# Mutating a nanobody against bacterial arsenate reductase

Target, a bacterial arsenate reductase (possibly one domain of it): MVTVYEKRTCTTCRQLSALLAERGVDAERVEYHVEGLREDELRELLRKAGLRPSQALRMREDGAGELAAAGDEEAIVAAMVARPELLQRPIVVNGDRAVLARPVERVLEIL

Starting nanobody (VHH): QVQLQESGGGLVQAGGSLRLSCAASGNPLLFYYMGWYRQAPGKEREFVAAIYDDGSTIYADSVKGRFTISRDNAKNTVYLQMNSLKPEDTAVYYCASLNEDYWGQGTQVTVSS

The predicted pose of the binder on its target:
């Protein structure tokens, strides 16, 4: 069983759901934009994925460009905790491994 | 202001080769993860290959061993070398920034038997 950090209206998240179902992989789904993210949870997620906060920043969100330009990774973490929509999705966790599943086929690296 | 411009498509006989290029412009953080997709008539767009800023790659099973993705970070350009082409590779090929779902306009590849 894997854990998927997602937004259900996101096209990439729906494509990932289809891939996991096709492969018979059970998933626990976390709608982090509703449930929120604690800072320690976010840091662990990024560590497992091998991502700096700036690499996981959803650049389409208001204010994300300014955050990226400032070059302050700690400020990005704080912003994501305050506004979870700033975190790009879907992120899949399997034990101590994680990926940002873009493309969704990247999930195959950690199954 | 993100722009992705594909080039290198064309008509080629089965067994032949083509090299696609994708020139990207805009904020470099938008190009951490780049890829190629293709869409044949009447089919959904499908994943072909992807490359990360550290040079690591992933390929669809249907092209593994025949296609090679690479990048030139100095030119902000991604390449797709397509060898041993088959008629089923006929499609419009799209370059993409996978971080933010930016897409190029596509380049047609037609493989005749």
């Amino acid at each position: 069983m894997v854990t998927v950090y997602e937004k259900r209206t996101c096209t990439t998240c729906r494509q990932l759901s289809a891939l996991l179902a096709e492969r018979g992989v059970d998933a626990e789904r976390v709608e982090y934009h509703v449930e929120g993210l604690r800072e320690d949870e976010l840091r662990e997620l990024l560590r497992k994925a091998g991502l700096r906060p700036s690499q996981a920043l959803r650049m389409r969100e208001d204010g994300a460009g300014e955050l990226a330009a400032a070059g302050d990774e700690e400020a990005i973490v704080a912003a994501m905790v305050a506004r979870p929509e700033l975190l790009q999705r879907p992120i899949v966790v399997n034990g101590d491994r994680a990926v940002l599943a873009r493309p969704v086929e990247r999930v195959l690296e950690i199954l | 202001q993100v722009q992705l411009q594909e080039s290198g498509g064309g008509l080629v006989q089965a067994g032949g080769s083509l090299r696609l290029s994708c020139a990207a412009s805009g904020n470099p953080l938008l190009f951490y993860y780049m890829g190629w997709y293709r869409q044949a008539p009447g089919k959904e767009r499908e994943f072909v290959a992807a490359i990360y800023d550290d040079g690591s790659t992933i390929y669809a099973d249907s092209v593994k061993g025949r296609f090679t993705i690479s990048r030139d970070n100095a030119k902000n350009t991604v390449y797709l070398q397509m060898n041993s082409l088959k008629p089923e590779d006929t499609a419009v090929y799209y370059c993409a920034s996978l971080n933010e779902d930016y897409w190029g306009q596509g380049t047609q590849v037609t493989v005749s038997s």

The site spans helices, loops and a strand of the target. One stretch supplies L51, Q55, M59, R60 and A68, another supplies L100, R102, P103, E105 and R106, and Q88 lies on a separate loop. Numbering runs sequentially along each chain and follows no antibody scheme. All structures and binding changes here are computed predictions, not experimental observations.

## 1. L98F

L98, in the nanobody's CDR3, rests against target R102 and P103 and hydrogen-bonds to R102 through its backbone. Phenylalanine here is predicted to boost binding, so this variant becomes the current lead.

F98 keeps both neighbours without the backbone bond, and binder D101 gains a hydrogen bond to target T12. A broad ring probably covers the proline and the arginine side chain better than leucine does.

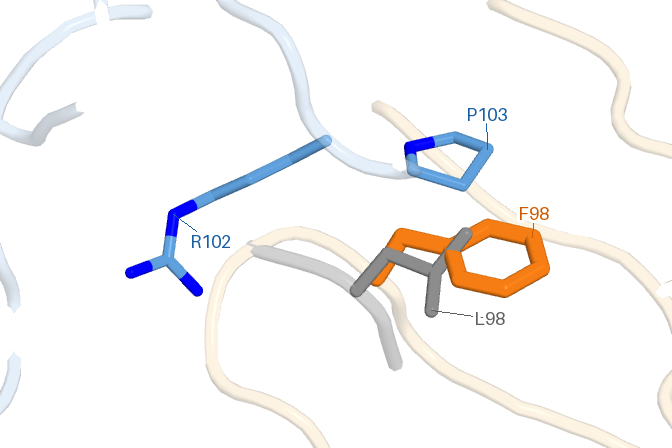
L98F beside target R102 and P103, with the old side chain in gray, the new one in orange and target residues in blue. Here and below, any dashes link polar atoms that lie close in one sampled model; some don't hold up in repeat predictions, and the text doesn't count them.

## 2. Y33D

In CDR1, Y33 touches target L100 and hydrogen-bonds to the backbone of Q55. With aspartate, predicted affinity is far lower, and the lead stays.

No reliable bound arrangement emerges. A short, charged side chain presumably cannot replace either the tyrosine's reach or its nonpolar surface in this setting.

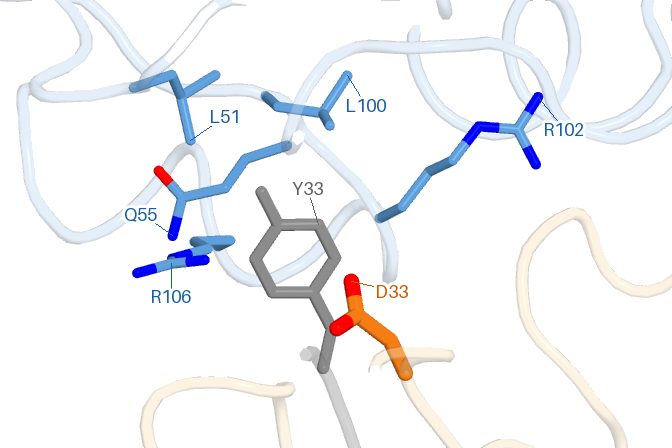
Y33D with target Q55, L100, R102 and R106.

## 3. Y33L and I58L

Leucine replaces both Y33, the partner of target Q55 and L100, and CDR2's I58, which lies against target P103, E105, R106 and E109. The pair comes out far behind in the prediction and is dropped.

The nanobody cannot be placed with confidence, and this variant alone cannot tell us which mutation is responsible.

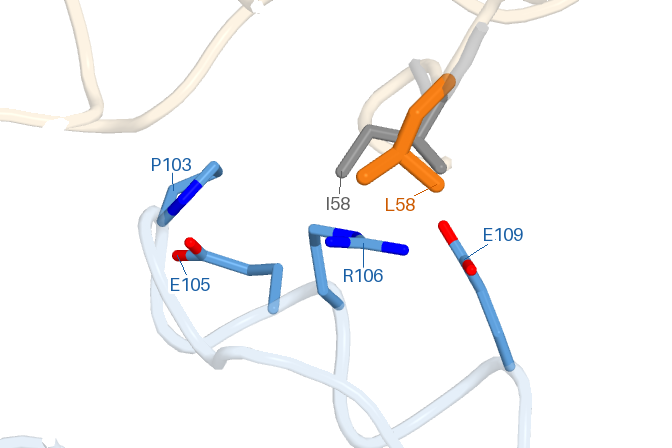
I58L with target P103, E105, R106 and E109.

## 4. Y32H and S56G

Y32 in CDR1 leans on target Q55, while S56 in CDR2 only grazes target R106. Predicted binding is essentially unchanged, and neither mutation is kept.

H32 still meets Q55, and G56 makes no lasting contact. The simplest reading is that a smaller ring suffices for that contact and the serine contributes little.

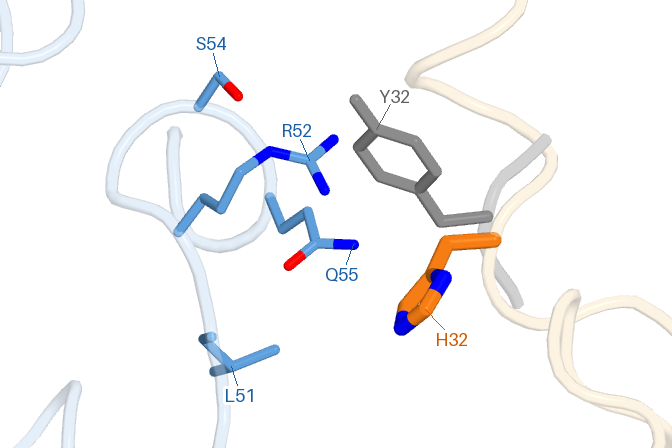
Y32H with target L51, S54 and Q55.

## 5. Y33M and Y52W

Binder Y33 contacts target Q55 and L100, and Y52 in CDR2 sits against target R106. Methionine and tryptophan come out about level with the current lead in the prediction, so it stands.

M33 keeps the L100 contact but loses the hydrogen bond, while W52 spreads over target P103 as well as R106. Both changes may be harmless, or a gain at one may offset a loss at the other.

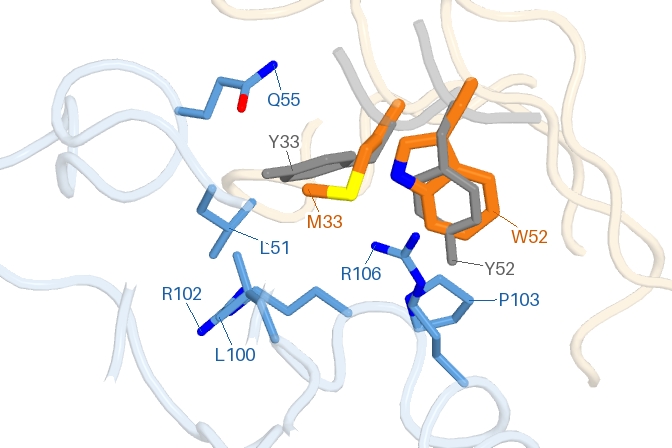
Y33M and Y52W with target Q55, L100, P103 and R106.

## 6. I58L

This time I58, which touches target P103, E105, R106 and E109, changes alone. The variant is predicted to bind better, and I58L joins L98F in the lead.

L58 contacts only E105, so the contacts do not explain the gain. The result does suggest that the trouble in variant 3 comes from Y33L, alone or in combination.

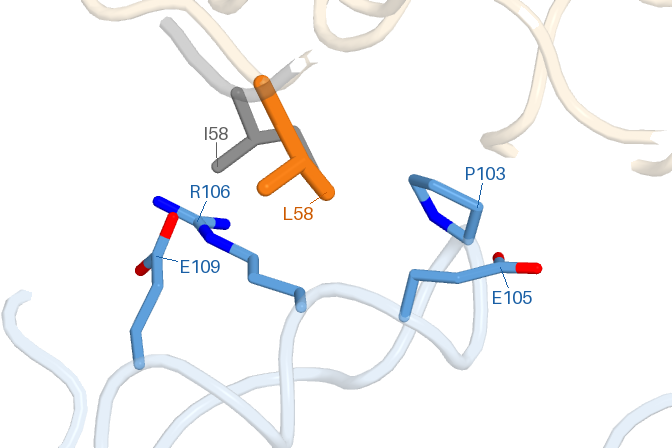
I58L near target P103, E105, R106 and E109.

## 7. Y52V and F98V

Two binder rings become valines: Y52, on target P103 and R106, and F98, on target R102 and P103. Together the mutations are predicted to diminish binding sharply, and both are discarded.

There is no dependable pose to inspect. Valine is probably too short to cover the surface around P103, though the loss cannot be assigned to either position.

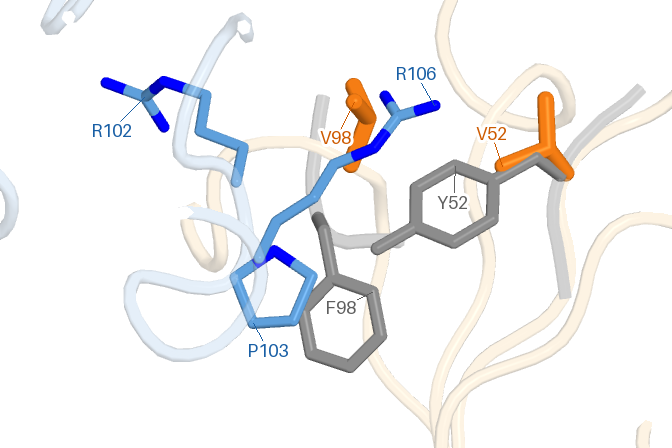
Y52V and F98V laid onto the earlier design's pose, with target R102, P103 and R106.

## 8. L29E and F98Y

L29 in CDR1 nestles against target M59 and A68, and F98 covers target R102 and P103. Predicted affinity is much lower with glutamate and tyrosine, leaving the lead as it is.

The complex has no well-defined arrangement. Placing a charge against methionine and alanine is a plausible cause, but the added hydroxyl at binder position 98 could also matter.

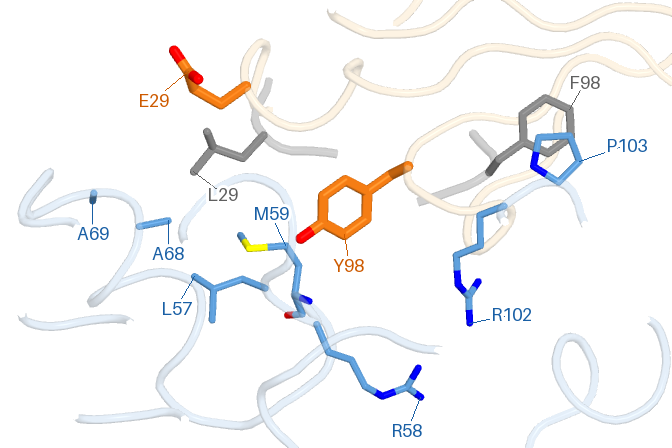
L29E and F98Y superimposed on the earlier design's pose, with target M59, A68, R102 and P103.

## 9. Y33D

Aspartate now enters the lead carrying L58, where Y33 touches only target L100. It comes out behind in the prediction and is not retained.

D33 merely brushes target R102. Binder L58 gains contact with target R106 and binder N99 a hydrogen bond to Q88, but binder A50 and E100 lose their packing against P103 and R60, respectively. The aspartate seems to give up a nonpolar contact without finding a charged partner.

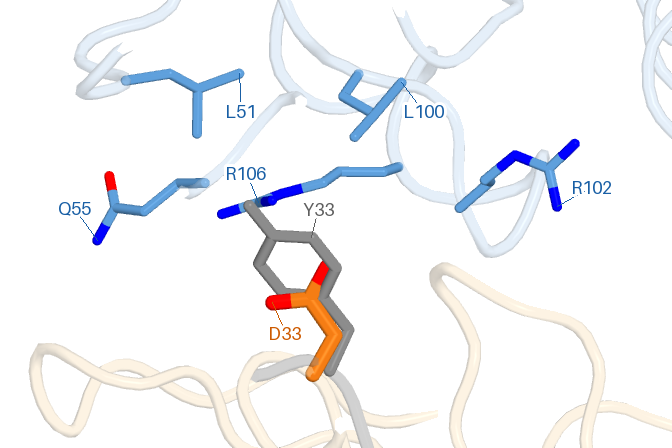
Y33D among target L51, Q55, L100, R102 and R106.

## 10. E100M

E100 in CDR3 lies along target M59 and R60. It hydrogen-bonds to the M59 backbone and to Q88, and holds R60 through both a salt bridge and its own backbone. The methionine variant is predicted to bind worse, so glutamate stays.

M100 retains only the packing against M59, and binder D101 loses its bond to target T12. Methionine has similar reach, which suggests that this loop calls for the carboxylate's charge and hydrogen bonding.

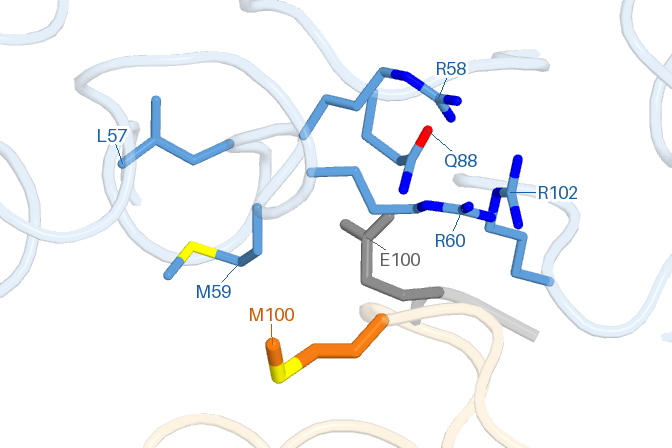
E100M with target M59, R60 and Q88.

## 11. Y32F and Y52R

Binder Y32 rests on target Q55, and Y52 on target P103 and R106. Phenylalanine and arginine come out ahead in the prediction, and both enter the lead.

F32 reaches target L51 as well as Q55. Binder R52 hydrogen-bonds to target Q55 and the G50 backbone, despite sitting near the like charge of R106. Binder Y33 moves from target L100 to touch and hydrogen-bond with R106, and binder L29 picks up S54, while binder A50 and D101 let go of P103 and T12. The gain may reflect this broader rearrangement, and neither mutation can claim it alone.

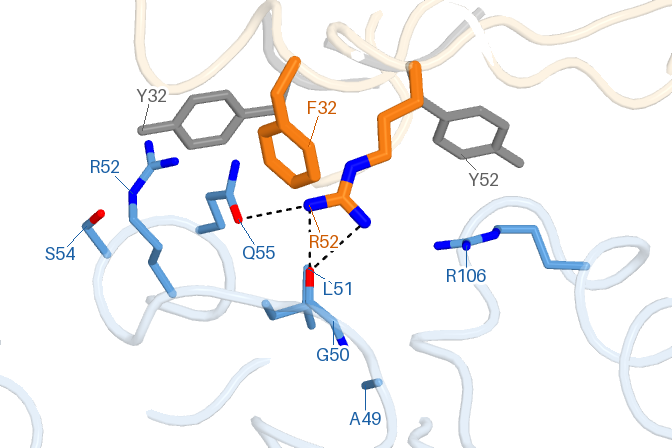
Y32F and Y52R with target G50, L51, Q55 and R106.

## 12. R52Q

Binder R52 bonds to target G50 and Q55 while lying close to positively charged R106. Neutral glutamine is predicted to diminish binding, so the arginine remains.

Q52 scarcely reaches R106. Binder Y33 also loses its hydrogen bond to R106, and L29 its contact with target S54. Arginine's length and hydrogen bonding apparently outweigh any repulsion.

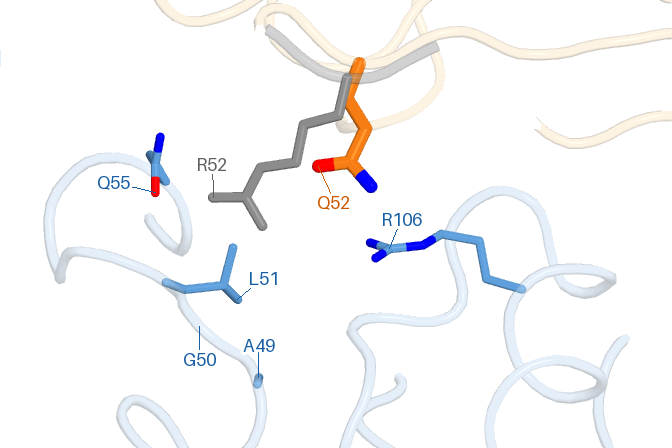
R52Q with target G50, Q55 and R106.

## 13. F98I and N99L

In CDR3, F98 covers target R102 and P103. Its neighbour N99 hydrogen-bonds to target Q88 and the Q55 backbone, and through its own backbone to Q88 and R102. Predicted affinity is far lower for the double mutant, which is set aside.

I98 loses P103, while L99 keeps the backbone bonds and touches target L100 and R102. Binder L29 shifts from target S54 to M59 and L58 gains P103, but F32 loses L51 and Y33 its bond to R106. Losing the ring at 98 may be costly, although the two mutations are not separated here.

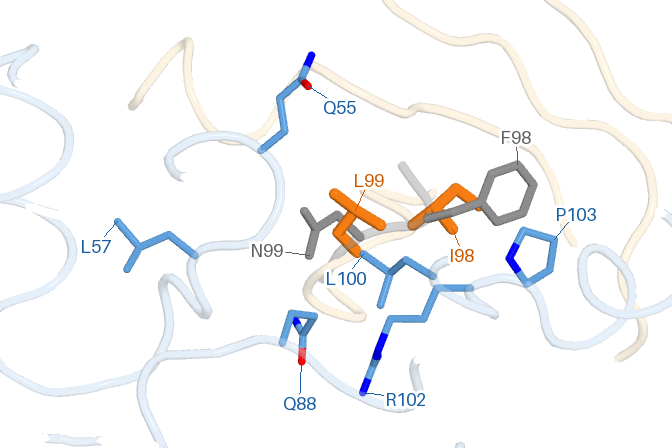
F98I and N99L with target Q88, L100, R102 and P103.

## 14. Y33D and N99L

In the current lead, Y33 touches and hydrogen-bonds to target R106, and N99 bonds to target Q55, Q88 and R102. This pair is predicted to boost binding, and both mutations are carried forward.

D33 forms a salt bridge with R106. L99 preserves the backbone bonds and lies against Q88, and binder R52 trades its bond to target G50 for contact with R106.

Y33D loses in variants 2 and 9, so context evidently matters. One possibility is that, with arginine at binder position 52, the aspartate can both pair with R106 and ease the crowding of positive charge. The share due to N99L is unknown.

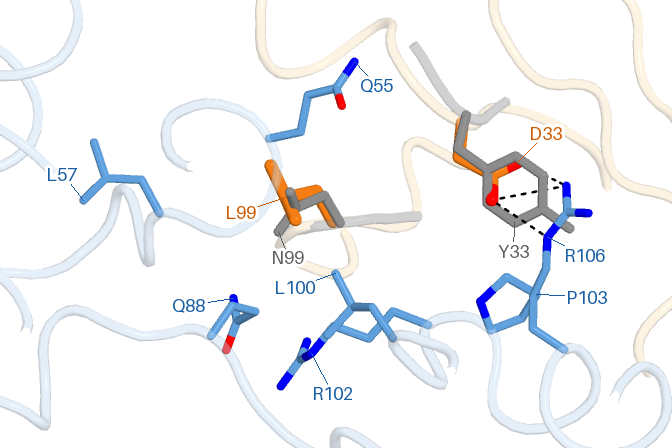
Y33D and N99L with target Q55, Q88, R102 and R106.

## 15. D33Y and R52Y

Binder D33 and R52, both engaged with target R106, return to their original tyrosines. The variant is predicted to bind much worse, and the lead holds.

Y33 goes back to target L100 and the Q55 backbone, and Y52 rests on R106. Binder D53 gains a hydrogen bond to Q55, but the salt bridge is gone and F32 loses target L51. Alongside F32 and L99, the charged pair appears to suit this surface far better than the tyrosines.

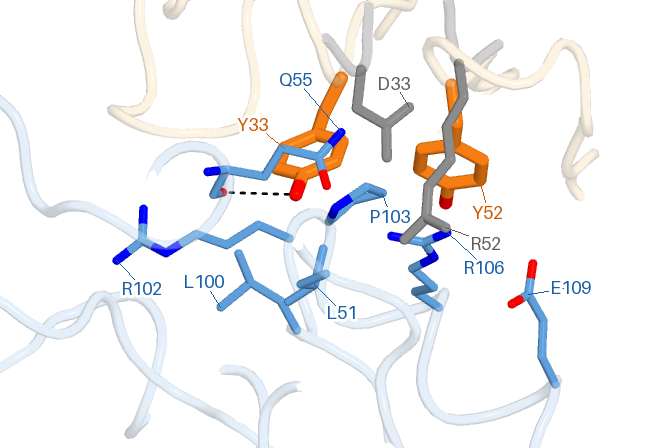
D33Y and R52Y with target L51, Q55, L100 and R106.

## 16. F32R and F98Y

Binder F32 contacts target L51 and Q55, and F98 contacts target R102 and P103. Predicted affinity hardly moves, so both phenylalanines stay.

R32 keeps only Q55, whereas Y98 keeps both partners. Binder R52 gains a salt bridge to target E109 and S56 a backbone bond to R106, while binder L29 slides from A68 to M59 and Y102 leaves R60. These changes may cancel. Tyrosine looks tolerable at 98, which casts more suspicion on L29E in variant 8.

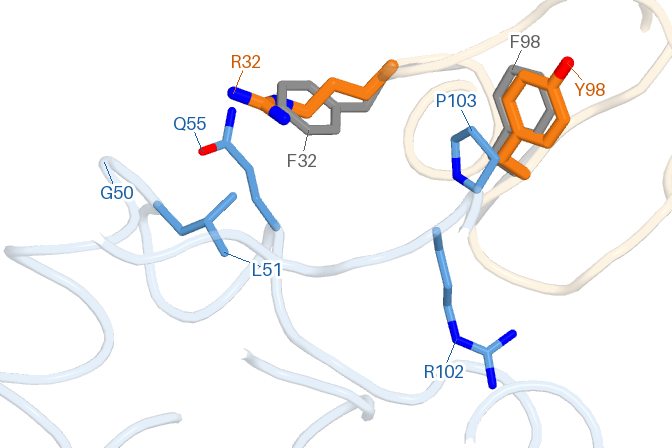
F32R and F98Y with target L51, Q55, R102 and P103.

## 17. L99D

Binder L99 lies against target Q88, its backbone bonded to Q88 and R102. Aspartate comes out far behind in the prediction and is rejected.

D99 retains only the backbone bond to Q88. Binder Y102 loses target R60, although A50 regains P103. Since both asparagine and leucine serve in leads, the likely problem is a charge partly removed from water with no salt bridge to compensate.

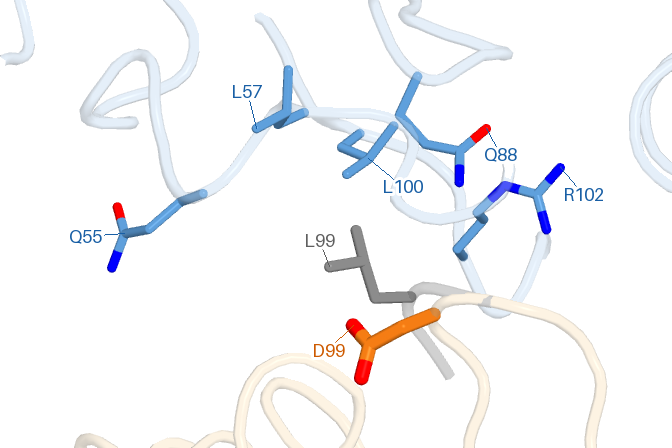
L99D with target Q55, Q88, L100 and R102.

## 18. D33P

Proline replaces binder D33, the salt-bridge partner of target R106. The mutation is predicted to diminish binding greatly, and aspartate is kept.

P33 only skims target R102. Binder A50 gains P103, but F32 loses target L51 and Q55, and L29 loses A68. Besides removing the charge, proline probably distorts the CDR1 backbone.

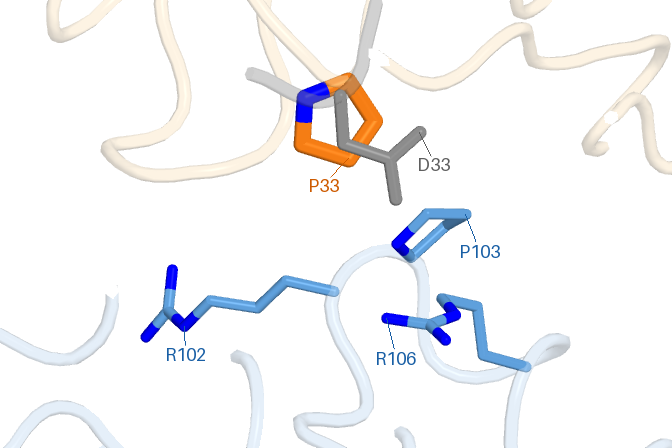
D33P with target R102, P103 and R106.

## The final design and what the target wants

The best design overall is variant 14: QVQLQESGGGLVQAGGSLRLSCAASGNPLLFFDMGWYRQAPGKEREFVAAIRDDGSTLYADSVKGRFTISRDNAKNTVYLQMNSLKPEDTAVYYCASFLEDYWGQGTQVTVSS

It carries Y32F, Y33D, Y52R, I58L, L98F and N99L. It is predicted to bind far better than the starting nanobody, and its interface is modelled with confidence.

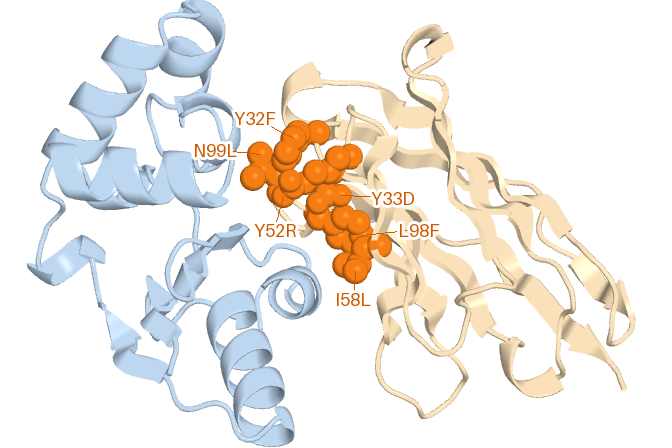
The final complex, with the target in pale blue, the binder in pale orange and side chains that differ from the start as orange spheres.

In CDR3, the predictions favor an aromatic ring at 98 over target R102 and P103, an uncharged residue at 99 whose backbone bonds to Q88 and R102, and glutamate at 100 to engage M59, R60 and Q88. Around target R106, they favor binder D33 with R52, a pairing seen only alongside F32 and L99. Nonpolar binder residues complete the interface: L29 on target S54 and A68, F32 on L51 and Q55, and L58 on E105 and R106. Binder L30, F47 and Y102 also make contact but are untested.

The predictions argue against proline at binder position 33, aspartate at 99 and methionine at 100. Less firmly, because the evidence comes from paired mutations, they disfavor valine or isoleucine at 98 and glutamate at 29. Although the site is rich in arginine, an added acid is favored only where it finds a salt-bridge partner.